Q: The target is a head-tail adaptor protein from Pseudomonas, possibly one domain of it: MASSIGTREPESGELDRRITIRLREDLPVDDADLDAVFTQPRHRWAKIRAVGTAVYTDSVQTDDKITHRMWVRLLGGVTTSHEVVAGGKIYRVKRCAPWGAGKRFTLIEVEELGQQQEEGGLYG

The starting binder is a nanobody, numbered sequentially along its chain: DVQLVESGGGLVQPGGSLRLSCAASGRSISNDTVGWFRQAPGKAREFVVAIARVRRAGDAVSLEGRFTISRDNAKNTVYLQINSLRPEDTAVYYCASTSDPSRVGGTEEEDYDYWGQGTLVTVSS

This is the structural model for those sequences.
Amino acid sequence: MASSIGTREPESGELDRRITIRLREDLPVDDADLDAVFTQPRHRWAKIRAVGTAVYTDSVQTDDKITHRMWVRLLGGVTTSHEVVAGGKIYRVKRCAPWGAGKRFTLIEVEELGQQQEEGGLYG
Amino acid sequence: DVQLVESGGGLVQPGGSLRLSCAASGRSISNDTVGWFRQAPGKAREFVVAIARVRRAGDAVSLEGRFTISRDNAKNTVYLQINSLRPEDTAVYYCASTSDPSRVGGTEEEDYDYWGQGTLVTVSS
Repeated sequence: MASSIGTREPESGELDRRITIRLREDLPVDDADLDAVFTQPRHRWAKIRAVGTAVYTDSVQTDDKITHRMWVRLLGGVTTSHEVVAGGKIYRVKRCAPWGAGKRFTLIEVEELGQQQEEGGLYG
Repeated sequence: DVQLVESGGGLVQPGGSLRLSCAASGRSISNDTVGWFRQAPGKAREFVVAIARVRRAGDAVSLEGRFTISRDNAKNTVYLQINSLRPEDTAVYYCASTSDPSRVGGTEEEDYDYWGQGTLVTVSS
């Protein structure tokens, strides 16, 4: 093999960021606002890497925007209804799949949610 | 300062339902994240559910599961409806709040600044 780039499993020491994966479900309030309901937190160590300023996948849809990739040891049940909290920032899960030759890891591809501001500018 | 008072606990039979209230005073909690935690006898306090105001990003979806949480801003109150009660739901239920925007939807005790004194739910079997 001439290169091992692109599919390499994270090494043990690279899982050095603490993340919380939580389920988010929305309740309608009005056209501008929702009450979001959060359940089922799960805590994991993760490798986190940014993927440039923003990377759109092979879709023209804006909901395919990926800003970070997160690797954890194999973990089931993570869906696009989940969010990840890490380092005080909130990320929306966009894609999640087993990773590596042995599928011993899960890759979670996420979008950093917008402006985390003190007023009305809560993530969306 | 906000003060939170839980109410609505009591003795219920398995399969029943109960609505807990978290009434706030001292300031409005309409923009707070409000969470419910519970502590069963001999166990650590655990997160149940939280509600937070966020901007609409698309069509809203229904809440699923046995726990239904809602907010009544006119009464400055958050409600937790527990359906299909089971003996393992027996616990003291606490509500908690934070107005810190960096902790929106927090699932840890450390994310919350204000706590009520708790209301006991007992599910007999």

Where do they meet?

A: Mostly along the target's strands. The binder's CDR2 pairs backbone to backbone with target A32, L34, A36 and F38, while binder R53 and R71 form salt bridges with target D35. Framework residues lie against target E25, D26 and V37 to T39, and CDR3 reaches target R22, P41 and H43. All structures and effects on binding here are a prediction model's presumably reasonable guesses, not measurements.

Q: Each trial makes a replacement in the best binder so far, the incumbent. What does P101R do in CDR3?

A: The predicted chance of binding stays about the same, so proline remains. It only grazes target L122, and arginine only grazes target G124. Binder V54 picks up a contact with target L122, but the new charge finds no partner.

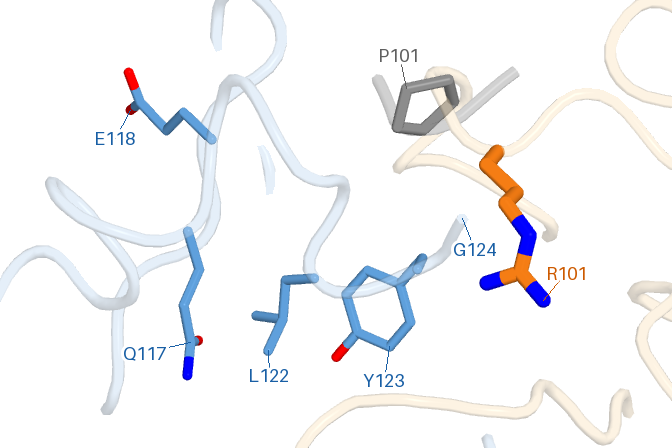
P101R near target E118, L122 and G124, with the old side chain gray, the new one orange and target residues blue. The close-ups each come from a single predicted structure, whose polar contacts are dashed; only those that persist from model to model count as bonds in the text.

Q: And A52R, in CDR2?

A: By the model, this design is more likely to bind, and it becomes the incumbent. The backbone hydrogen bond with target A36 persists, and the long side chain reaches target Y123. Binder A57 also settles against target G124. The extra packing on the target's tail may account for the gain.

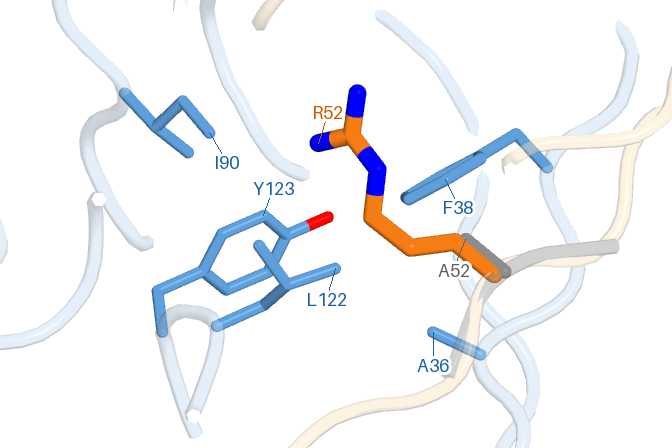
A52R with target A36, F38 and Y123.

Q: What about G105D, in CDR3?

A: Binding becomes more likely in the prediction, so D105 is carried forward with R52. Glycine offers just a backbone hydrogen bond to target R22. Aspartate keeps it, and both packs against and hydrogen-bonds to target T20. Binder E108 gains packing on target H43, while binder A57 leaves target G124. A short acid plausibly suits a spot beside a threonine hydroxyl and an arginine.

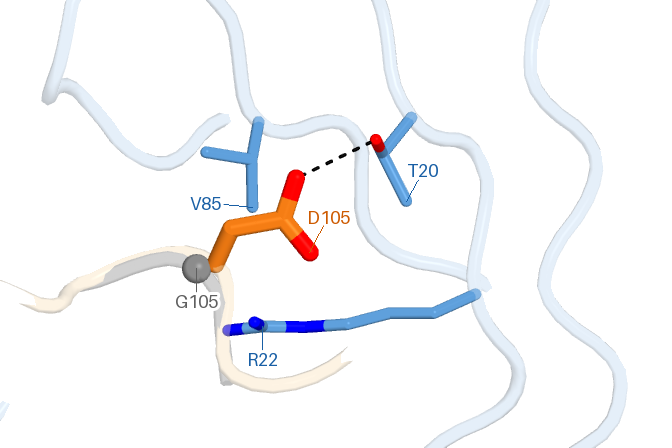
G105D with target T20, R22 and V85.

Q: How does R52D fare?

A: The model makes it far less likely to bind, and it is dropped. In the incumbent, R52 bonds to the backbone of target A36, rests on target F38 and lies near the like charge of target R22. An acid might seem a better neighbour for R22, yet the variant has no dependable pose. Perhaps a carboxylate so close to the backbone disturbs the strand pairing.

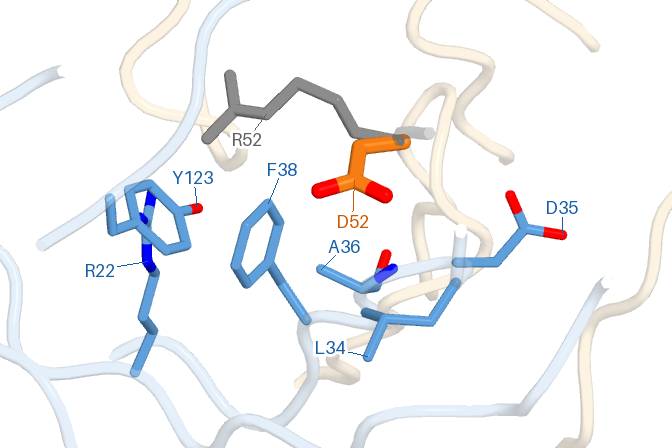
R52D laid onto the earlier design's pose, with target R22, A36 and F38.

Q: What happens with T107H, in CDR3?

A: This variant is predicted to be less likely to bind, so threonine stays. Threonine packs against target P41. Histidine does too, and also touches target H43 and T20, hydrogen-bonding to the latter. But binder D105 loses its hold on T20, and binder E108 its hydrogen bond to H43. The ring appears to take over partners its neighbours already serve.

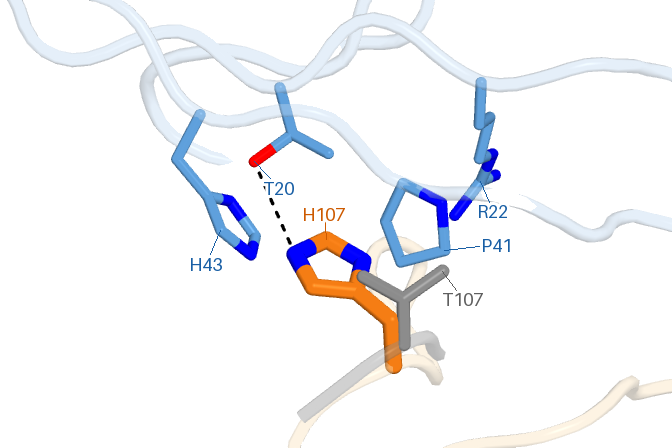
T107H with target T20, P41 and H43.

Q: And D59S, in CDR2?

A: The model sees no real difference, and the incumbent stands. Aspartate just brushes target D26, while serine makes no lasting contact. Removing an acid near another acid might be expected to help, but they seem too loosely associated for it to matter.

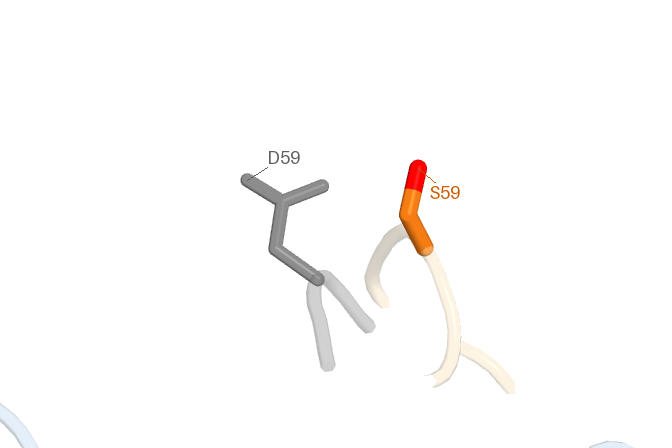
D59S, with no target residue close enough to be drawn.

Q: What does R55G do in the same loop?

A: It leaves the design far less likely to bind, by the model, and is discarded. Arginine forms a salt bridge with target E118, whereas glycine merely skims target D33 and L34. The pose shifts, and binder R53 and E108 lose their packing on target V29 and H43, respectively. The lost charge pair or glycine's flexibility could be responsible, and this trial cannot separate them.

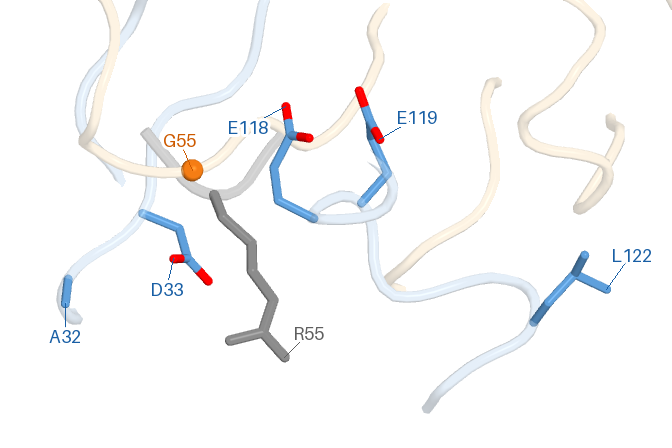
R55G with target A32, D33 and E118.

Q: What about R53H, also in CDR2?

A: Binding is predicted to be about as likely as before, so R53 stays. Arginine lies against target V29 and D33 and forms a salt bridge with target D35. Histidine keeps only D33, adding a hydrogen bond to it. That bond may compensate, and binder R71 is still there to pair with D35.

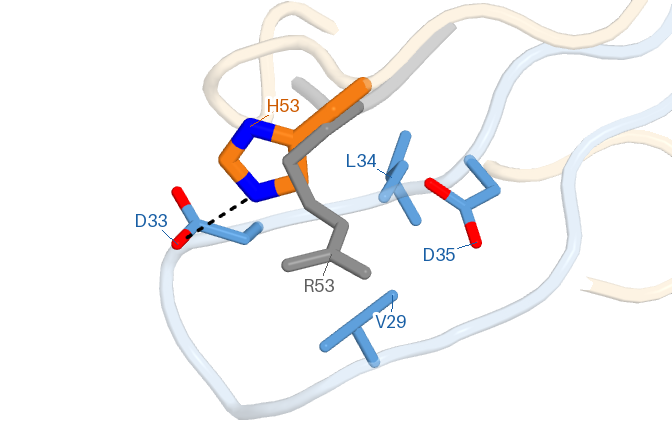
R53H with target V29, D33 and D35.

Q: And R52A, which restores the starting residue?

A: The modelled chance of binding hardly moves, and the incumbent keeps R52. Alanine retains the backbone bond with target A36, giving up both the packing on target F38 and the unfavorable closeness to target R22, which may cancel out. The earlier advantage of arginine is therefore not evident once binder D105 is present.

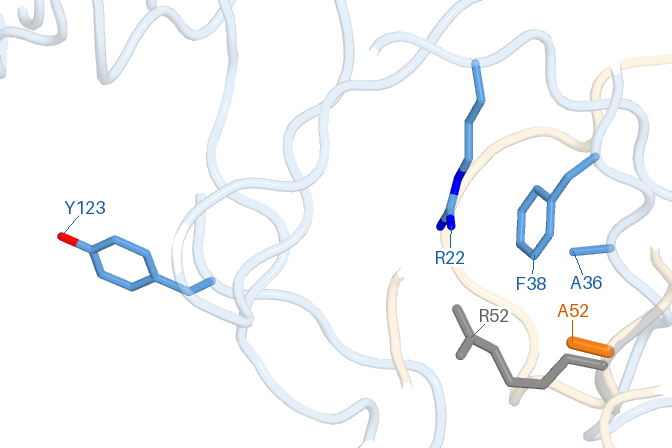
R52A with target R22, A36 and F38.

Q: How does G58Y fare, in CDR2?

A: It is far less likely to bind according to the model, so glycine stays. G58 has no persistent contact with the target, and the tyrosine variant cannot be placed with confidence. The loop may need a backbone shape that glycine adopts easily, or may lack room for a ring.

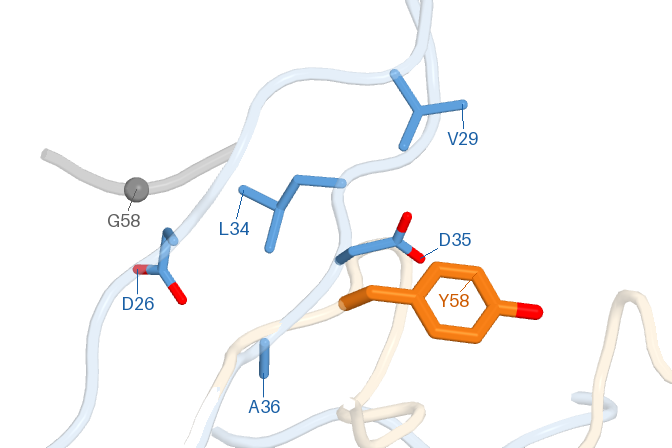
G58Y laid onto the earlier design's pose, with target D26, V29 and L34.

Q: What about A50V, at the start of CDR2?

A: The prediction makes binding less likely, and alanine is retained. Both residues form a backbone hydrogen bond with target F38, and valine also packs on that residue. Elsewhere, binder R56 gains packing on target D33 and binder E108 loses it on target H43. A branched side chain may be slightly too bulky for this spot.

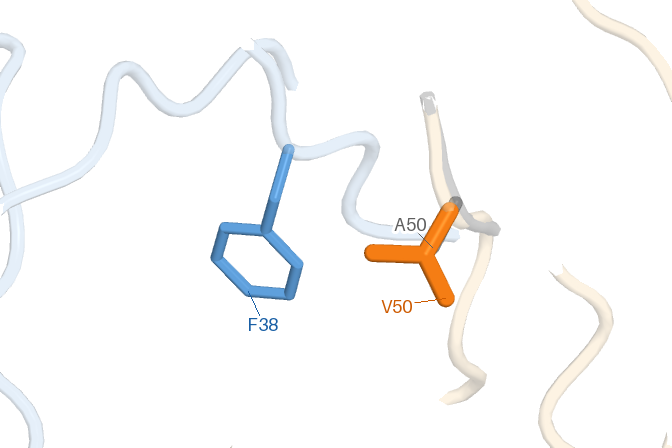
A50V with target F38.

Q: And R52T?

A: By the model, it is far less likely to bind, and it is set aside. Threonine keeps the backbone bond with target A36 but loses arginine's contact with target F38, against which binder A50 and T107 now pack. Alanine loses that contact harmlessly, so the contacts do not explain the drop. Taken with aspartate, it suggests that a short side chain with polar atoms near the backbone fits poorly here.

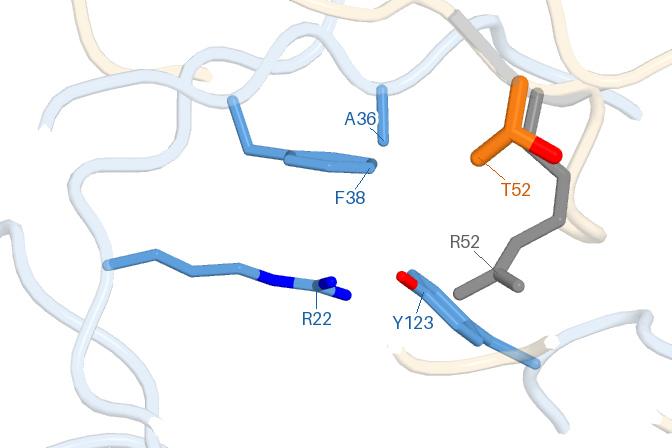
R52T with target R22, A36 and F38.

Q: What does G58L do?

A: Binding becomes far less likely in the model, and the incumbent is unchanged. Neither glycine nor leucine holds a steady contact with the target, so the contacts offer no explanation. With tyrosine faring badly too, the likely issue is the loop's own shape or available space.

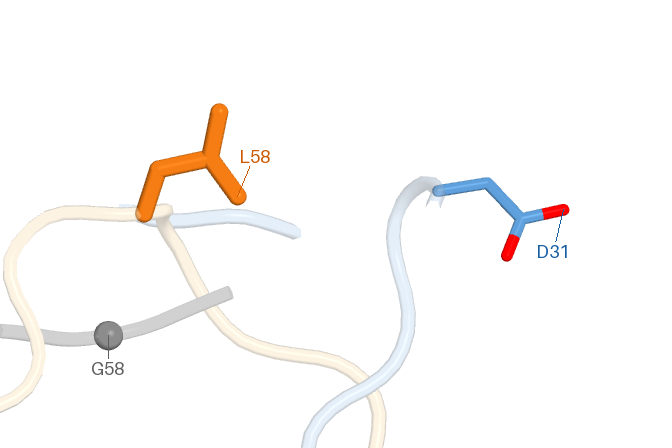
G58L near target D31, with the old binder laid onto the new pose.

Q: What happens with A50P?

A: The model rates it far less likely to bind, so it goes no further. Alanine pairs with the backbone of target F38, while the proline variant yields no reliable pose. Proline lacks an amide hydrogen and fits poorly within strands, so it probably disrupts that pairing.

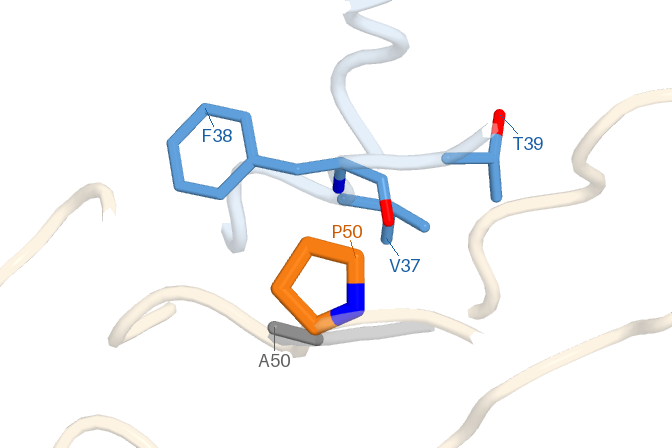
A50P laid onto the earlier design's pose, with target V37, F38 and T39.

Q: And A50W?

A: This design is also predicted to be far less likely to bind, and A50 stays. Tryptophan preserves the backbone bond with target F38 and packs on F38 and target R22. However, binder R52 is no longer near either residue, and binder E108 loses its hydrogen bond to target H43. The large ring seems to crowd its neighbours, in keeping with valine's milder penalty.

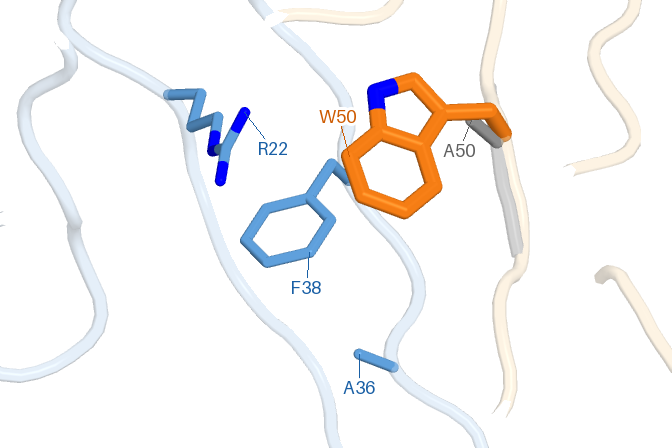
A50W with target R22, A36 and F38.

Q: How does V104Q fare, in CDR3?

A: Its predicted chance of binding is much the same, so valine remains. Both residues make the backbone hydrogen bond to target R22 and lie against target G88 and I90, though glutamine loses target V85. The backbone bond may matter more here than a strictly hydrophobic side chain.

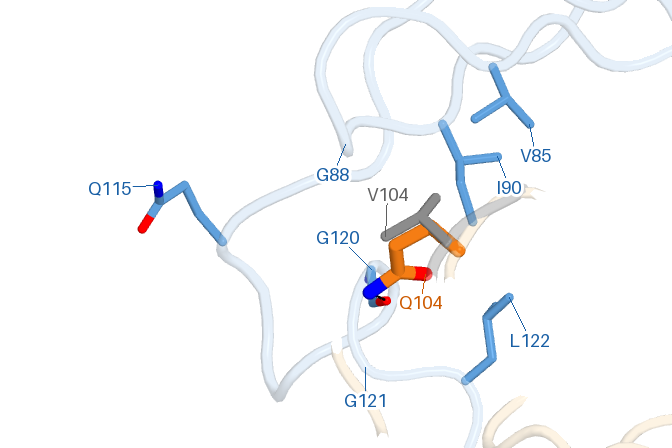
V104Q with target V85, G88 and I90.

Q: What about R55P?

A: It is more likely to bind, by the model, and becomes the incumbent. The salt bridge with target E118 disappears, and proline only lightly touches target A32, D33 and L34. Binder A50 gains packing on target F38, and binder R52 on target A36 while nearing the like charge of target R24. Binder E108 loses its packing on target H43. Glycine and proline both remove the salt bridge, with opposite outcomes, which points to loop shape: proline may hold CDR2 ready for pairing where glycine loosens it.

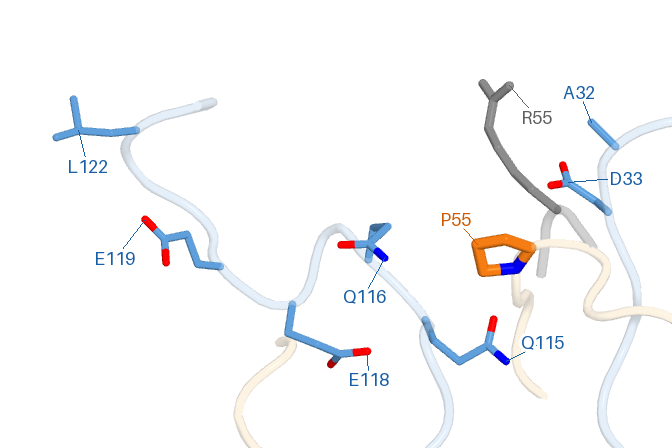
R55P with target A32, D33 and E118.

Q: Which design is best overall?

A: The one carrying A52R+R55P+G105D. The model finds it far more likely to bind than the starting design and is confident of its interface, where binder R52 also forms a salt bridge with target E83.

Its sequence is: DVQLVESGGGLVQPGGSLRLSCAASGRSISNDTVGWFRQAPGKAREFVVAIRRVPRAGDAVSLEGRFTISRDNAKNTVYLQINSLRPEDTAVYYCASTSDPSRVDGTEEEDYDYWGQGTLVTVSS

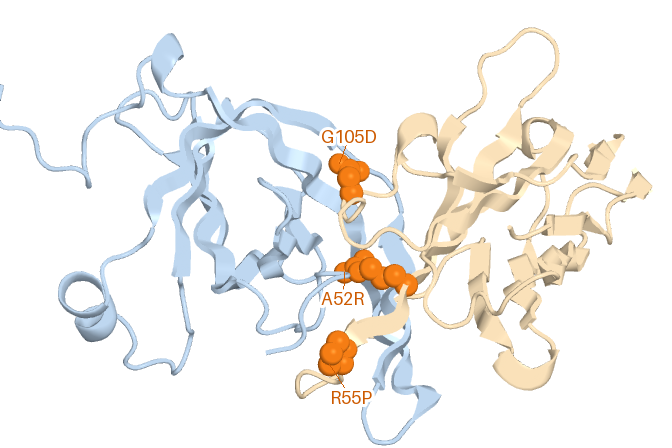
The whole final complex, with the target pale blue, the binder pale orange and side chains that differ from the start as orange spheres.

Q: What does this target want from a binder?

A: The predictions favor intact backbone pairing, with binder positions 50, 52, 54 and 56 against target F38, A36, L34 and A32. Around it, binder F47, I51 and I69 cover the hydrophobic stretch at target V37 and F38, and binder R71 meets target D35, although replacements at those positions are untested.

Within CDR2, they favor alanine at 50, arginine or alanine at 52, proline at 55 and glycine at 58. Position 53 accepts arginine or histidine beside the target's acids. In CDR3, they favor aspartate at 105 for target T20, with the modest threonine at 107 leaving room for that bond and for the one between binder E108 and target H43. Binder positions 59, 101 and 104 tolerate the replacements tried.

The predictions argue against bulk or proline at 50, aspartate or threonine at 52, glycine at 55, large side chains at 58 and histidine at 107. Added contacts seem to help little when they displace existing ones or disturb the paired strand.